The target is a DUF695 domain-containing protein from Hyphomicrobiales, possibly a single domain of it.

Target sequence: MRRKGELSRAAIDHGWPFQVALPTEDERGERLRFDRDAERFCRGLHLSLAPRQHHVCRDDKWWTIYCFAEAEHAERFRKAFDGVPFDPRERGKGRSWMKWEASPKHRGP

Starting nanobody, numbered sequentially along the chain: QVQLQESGGGLVQPGGSLRLSCAASGSVSSIRATGWYRQPPGKQREWVATISKSGDLFYADSVKGRFAISRDNAKNTVYLQMNDLKPEDTAVYYCNAKTVSTSSWGQGTQVTVSS

Computed backbone of the complex, before any changes:
């Protein structure tokens, strides 16, 4: 559920569709510090980072999804932090909305 | 945990050069990215340069062409070669290492560019 004043997840996916997953920091304080430093990186490279990030879970691990308005910006961030591309269509549906489900494109070698 | 030790700061004249070093110890295999940030007098900390785990290099516009970040994996050390230094490069320079579960900072090293 969206808090007052926050953009909806759908609005983020529409405006910032190019997304990168990084593993979420375990400690809240460390997570906040990383987010601040990631914002400094994006500001320094003039990257179009969305005003809000979101979280998904896969194999009992949490991931933070950093969202960008331009594909090139997402790729720069991804390379800088060894991130994984995230397709919003890989998010679970209904009550599974926090799950990161694998793309059906390829299932094996 | 990752511990970082910076060195190489000092006083230099405009147009001069310095090389900063950031030696990492501890769980160094967990590092995803290493970078340099700086805090000019009276200003907020700003990003300078990053080297990714795969070796991709990123620079702030203000230092492109003058600064070069590099890594020596055998020594677990990241370097910042700073050339053609200007008074606006005066700052405390901090090394930062990003890991899966944490981010570590060095203590900072002062760089002063003055005639």
């Amino acid at each position: 559920m969206r808090r007052k004043g926050e953009l909806s997840r759908a609005a983020i996916d529409h405006g910032w569709p190019f997304q990168v997953a990084l593993p979420t920091e375990d400690e809240r304080g460390e997570r906040l510090r990383f987010d601040r430093d990631a914002e400094r990186f994006c500001r320094g490279l003039h990257l179009s980072l969305a005003p809000r990030q979101h979280h998904v879970c896969r194999d009992d691990k949490w991931w933070t999804i950093y969202c960008f308005a331009e594909a090139e910006h997402a790729e720069r961030f991804r390379k800088a932090f060894d991130g994984v591309p995230f397709d919003p269509r890989e998010r679970g549906k209904g009550r599974s909305w926090m799950k990161w489900e694998a793309s059906p494109k390829h299932r094996g070698p | 945990q990752v511990q970082l030790q910076e060195s190489g700061g000092g006083l230099v004249q405009p147009g001069g050069s310095l090389r900063l070093s950031c030696a990492a110890s501890g769980s160094v295999s967990s590092i995803r990215a290493t970078g340099w940030y700086r805090q000019p007098p009276g200003k907020q900390r700003e990003w300078v340069a990053t080297i990714s785990k795969s070796g991709d290099l990123f620079y702030a516009d203000s230092v492109k062409g003058r600064f070069a970040i590099s890594r020596d994996n055998a020594k677990n050390t990241v370097y910042l070669q700073m050339n053609d230094l200007k008074p606006e490069d005066t700052a405390v320079y901090y090394c930062n290492a990003k890991t899966v579960s944490t981010s570590s900072w060095g203590q900072g090293t002062q760089v002063t560019v003055s005639s």

None of these binders has been made or tested, so every structure and outcome is a computed prediction.

What do S52N and F58R do to the starting nanobody? In its CDR2, S52 hydrogen-bonds to the backbone of target K79 and touches A80, while F58 lies against target F41, L45, R76, K79 and A80.

Prediction: The design ranks far lower, with no reliable binding pose. Arginine may suit this partly hydrophobic, partly positive patch poorly, though either change could be responsible.

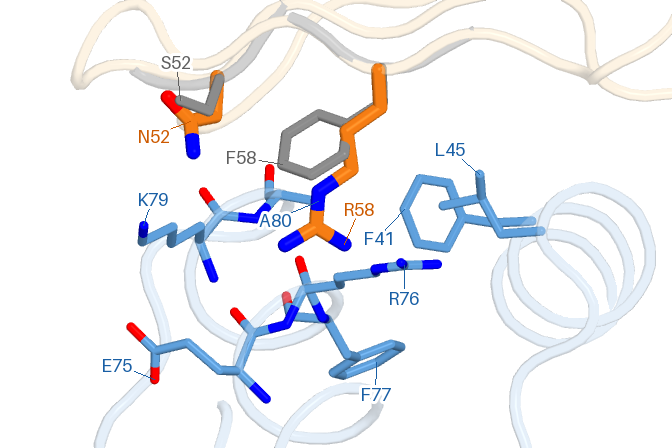
F58R and S52N overlaid on the earlier pose near target F41, L45 and K79, with old side chains gray, new ones orange and target residues blue. Here and below, any dashes link polar atoms that lie close in one sampled model; the description keeps to bonds found in a majority of the models.

How about F58Y with S103Q? The first adds a hydroxyl to the ring beside target F41 and L45; the second replaces a CDR3 serine that grazes target E25.

Prediction: It ranks far lower and cannot be placed confidently. The hydroxyl may be hard to accommodate, but its effect is not isolated.

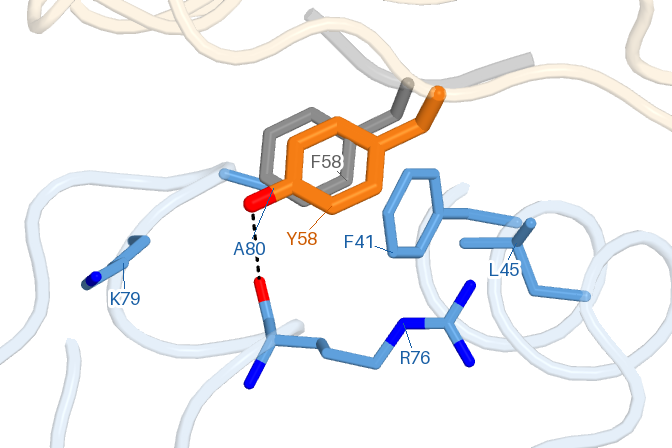
F58Y among target F41, L45, R76, K79 and A80.

What follows from S52E and T99R? S52 bonds to the target's K79 backbone, and CDR3's T99 only brushes target E25.

Prediction: A far lower rank, again without a dependable pose. Glutamate may be too large, and too negative, beside a backbone carbonyl.

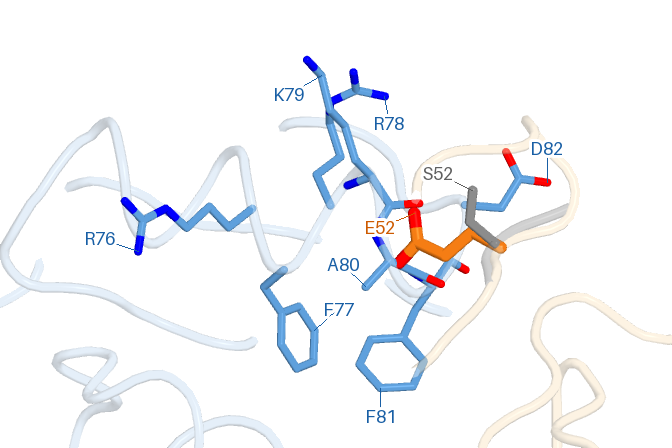
S52E overlaid on the earlier pose near target K79, A80 and F81.

What if R32T accompanies F58Y at the target's F41 patch? R32, in CDR1, touches target P23 and D82 and hydrogen-bonds to the D82 backbone.

Prediction: This design also ranks far lower, its pose uncertain. The recurrence casts suspicion on tyrosine at 58 without clearing R32T.

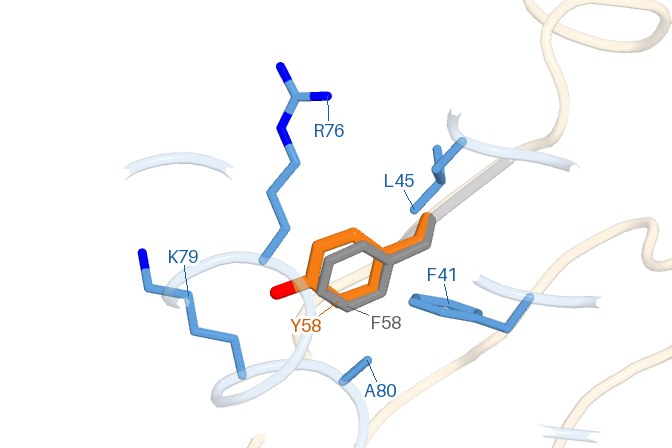
F58Y overlaid on the earlier pose beside target F41, L45 and R76.

How do A33L and K98T fare? CDR1's A33 rests on target F81, and CDR3's K98 on target F34.

Prediction: They rank far lower, and no clear pose emerges. Leucine might crowd the site, or threonine might be too short to reach F34.

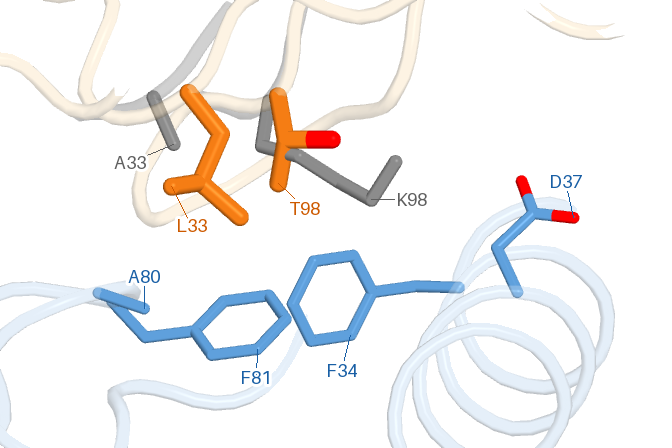
K98T and A33L near target F34, D37, A80 and F81.

Where do A33P, S52L and T99P lead? The old residues meet target F81, K79 and A80, and the edge of E25, respectively.

Prediction: To a far lower rank and no trustworthy pose. The prolines could distort their loops, and leucine cannot form serine's side-chain hydrogen bond.

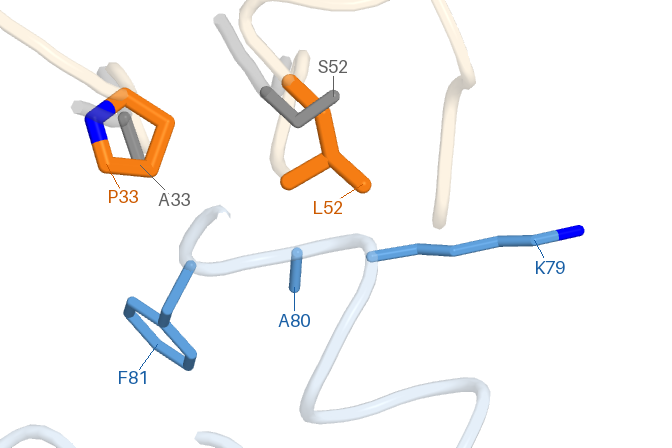
S52L and A33P overlaid on the earlier pose by target K79, A80 and F81.

What about A33N, V100R and T102Q? A33 touches target F81. In CDR3, V100 touches target P23, and T102 hydrogen-bonds to target E25 and E30.

Prediction: The design ranks higher and replaces the start as the running best. N33 lies against target A80 and hydrogen-bonds to its backbone, R100 keeps the P23 contact, and Q102 only skims E25 and F34. Binder R32 trades its earlier contacts with P23 and the D82 backbone for a salt bridge to D82. The new polar pairings may help, though no single change can be credited.

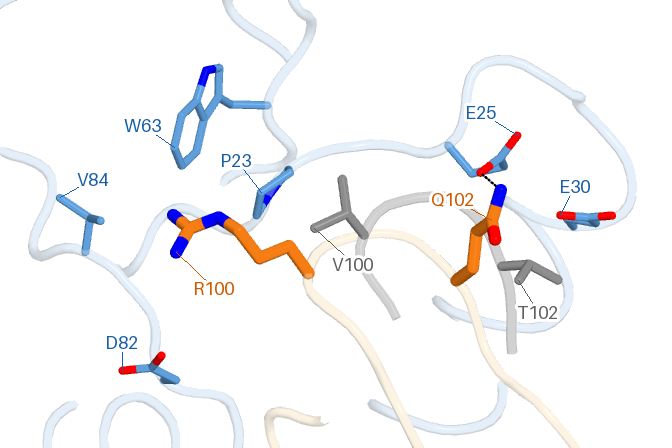
T102Q and V100R near target P23, E25, E30 and D82.

What happens with R32Y, K98L and Q102K? R32 pairs with target D82, K98 lies on target F34 and F81 while pairing with D37, and Q102 grazes target E25 and F34.

Prediction: The result ranks far below the running best, with no settled pose. Side-chain shape may matter here as much as the charges removed.

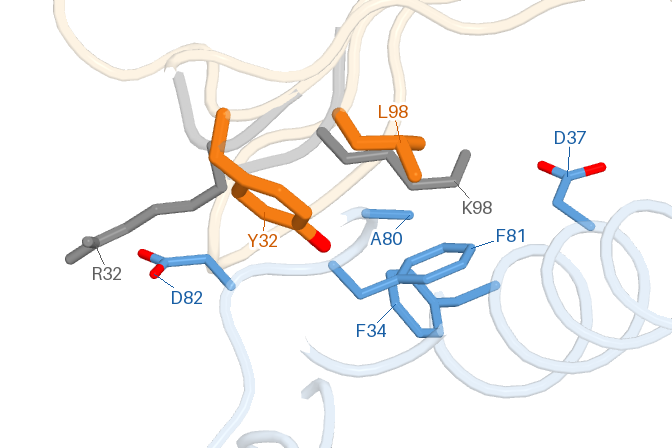
K98L and R32Y near target F34, D37, F81 and D82.

And D56N with F58D? CDR2's D56 brushes target K79, while F58 covers target F41, L45 and their neighbors.

Prediction: Far lower is how this design ranks, and its placement is unreliable. A short, charged aspartate is probably a poor cover for the hydrophobic patch.

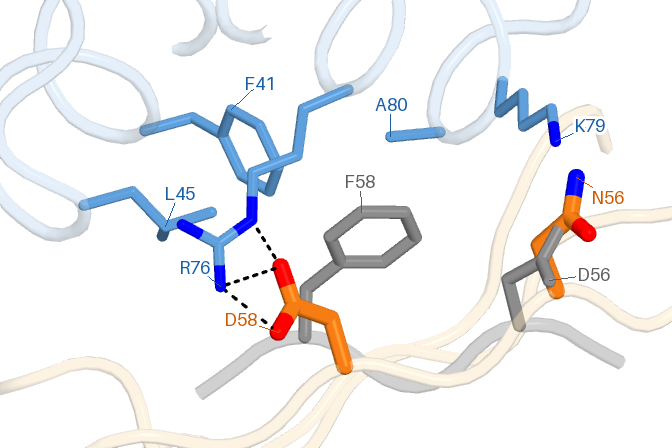
F58D and D56N near target F41, L45, R76 and K79.

What comes of S54K and K98M? CDR2's S54 has no lasting target contact; K98 touches target F34 and F81 and forms a salt bridge with D37.

Prediction: This pair ranks higher and becomes the running best. M98 packs against F34, D37 and F81, while K54 makes no consistent contact. Binder S103 now hydrogen-bonds to D37 and binder T50 reaches target F41, although binder W47 leaves target R40. Methionine's flexible, unbranched chain plausibly fits the aromatic rings better than threonine or leucine, though K54 may contribute.

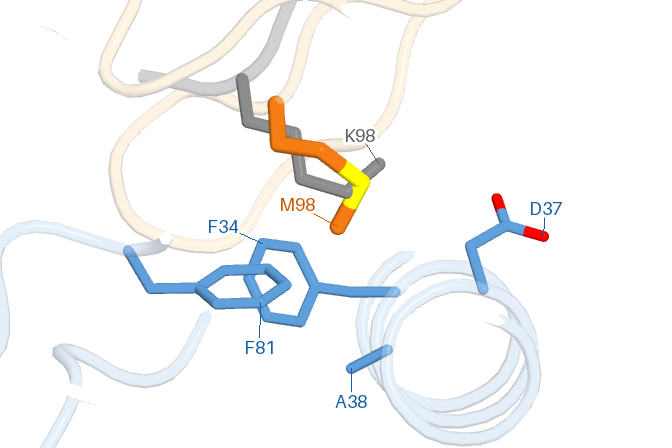
K98M beside target F34, D37, A38 and F81.

How does the nanobody take S52H and S101K? S52 currently touches target A80, and CDR3's S101 touches target E25.

Prediction: It ranks far lower. H52 bonds to the target's K79 backbone and K101 touches target P23 and E25, but binder N33 loses its packing on A80 and binder D56 loses K79. Histidine may displace its neighbors, which would fit the poor showing of every larger residue tried at 52.

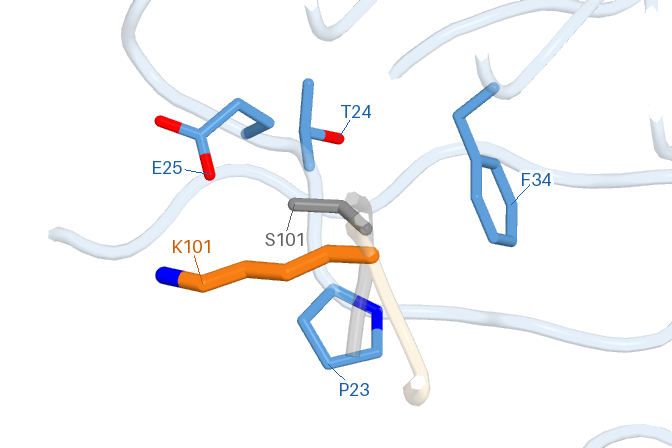
S101K near target P23, T24, E25 and F34.

What is the effect of F58Q and Y59I? Here F58 touches target F41, R76 and A80, and neighboring Y59 grazes target L45.

Prediction: The rank is about level, and the running best stays. Q58 touches only L45, I59 makes no regular contact, and binder W47 loses target F41. The contacts do not explain this tolerance, but a ring at 58 is evidently not indispensable.

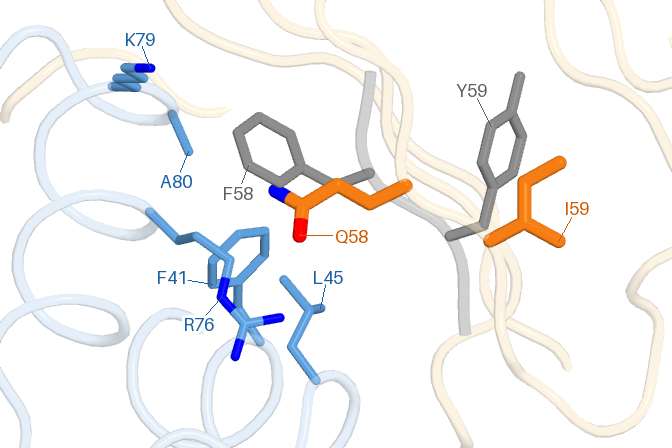
F58Q and Y59I near target F41, L45, R76 and A80.

What do R32V and S101N bring? R32 holds a salt bridge with target D82, and S101 rests against target E25.

Prediction: A higher rank, making this the running best. V32 packs against target F81 and D82, and N101 stays on E25. Binder R100 gains a hydrogen bond to the D82 backbone, and binder Q102 one to target E30. A compact nonpolar residue beside F81 may compensate for the salt bridge, though the changes are not separated.

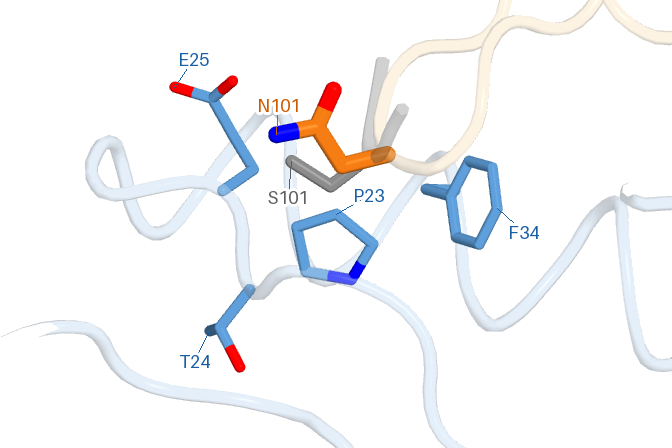
S101N beside target P23, T24, E25 and F34.

What if R100A joins S103Y? R100 touches target P23 and bonds to the D82 backbone; S103 touches target F34 and bonds to D37.

Prediction: The design ranks far lower. A100 scarcely reaches P23. Y103 contacts target E25, R33, F34 and D37, but binder T50, D56 and M98 lose target F41, K79 and D37, respectively. Losing arginine's reach, or a shift forced by tyrosine's bulk, could be the cause.

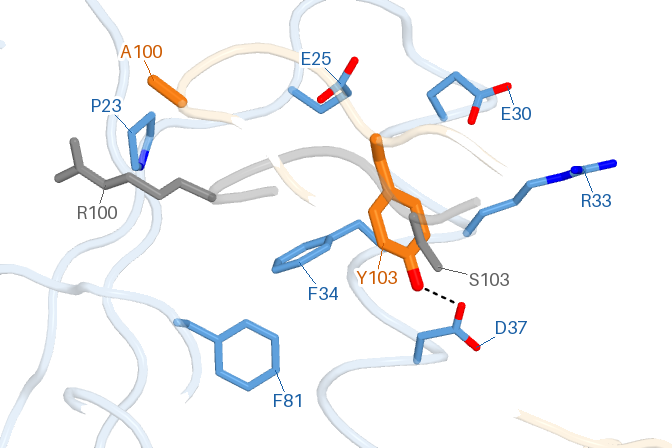
S103Y and R100A near target P23, R33, F34 and D37.

How do N33Y and F58Y compare with the running best? N33 bonds to the target's A80 backbone, and F58 touches target F41, L45, R76 and A80.

Prediction: They rank far lower, with no convincing pose. Position 33 may lack room for a ring, and every design with Y58 fares similarly.

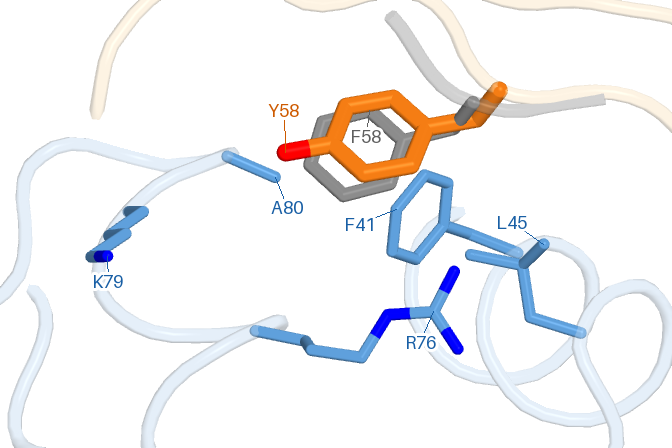
F58Y against target F41, L45, R76 and A80.

What about N33A, D56Y and Q102T? N33 bonds to the target's A80 backbone, D56 touches target K79, and Q102 bonds to target E25 and E30.

Prediction: This design ranks lower. A33 returns to target F81, Y56 stays on K79, and T102 bonds to target E30 and R33. Binder K54 gains a salt bridge with target D82, but the bonds to A80 and E25 disappear, which may outweigh it.

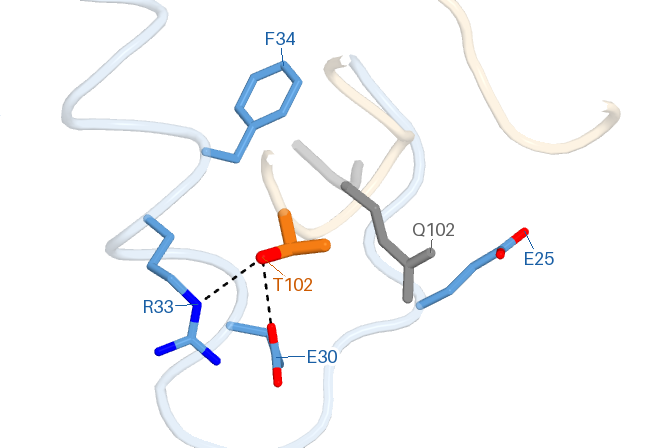
Q102T near target E25, E30, R33 and F34.

Which design is best overall? The one carrying R32V, A33N, S54K, K98M, V100R, S101N and T102Q ranks far higher than the start and has a confidently predicted interface.

Final sequence: QVQLQESGGGLVQPGGSLRLSCAASGSVSSIVNTGWYRQPPGKQREWVATISKKGDLFYADSVKGRFAISRDNAKNTVYLQMNDLKPEDTAVYYCNAMTRNQSSWGQGTQVTVSS

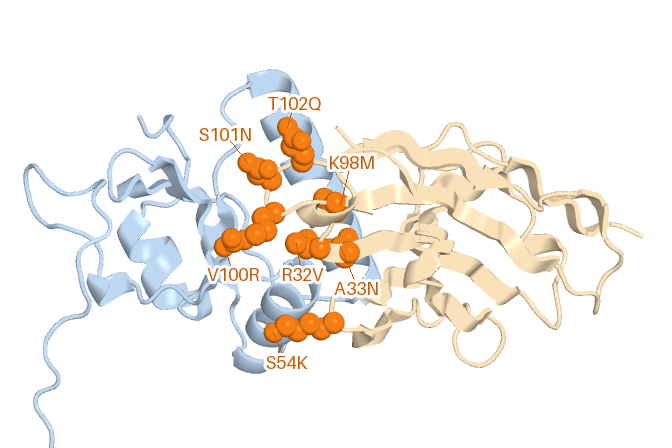
The final complex, with the target pale blue, the binder pale orange and changed side chains as orange spheres.

What does this target want from a binder? The predictions favor nonpolar cover for its exposed phenylalanines: flexible M98 on target F34 and F81, compact V32 on F81, and W47, T50 and F58 around target F41. They also favor well-placed hydrogen bonds: N33 to the target's A80 backbone, long R100 to its D82 backbone, Q102 to its E25 and E30, and small S103 and framework W105 to its D37.

They favor keeping serine at binder position 52 and avoiding tyrosine or charged residues at 58, although glutamine is tolerated there alongside I59. Leucine, proline or tyrosine at 33, threonine or tyrosine at 32, threonine or leucine at 98, and larger residues at 103 appear only in designs that rank far lower. Since changes always come in groups, these preferences remain inferences.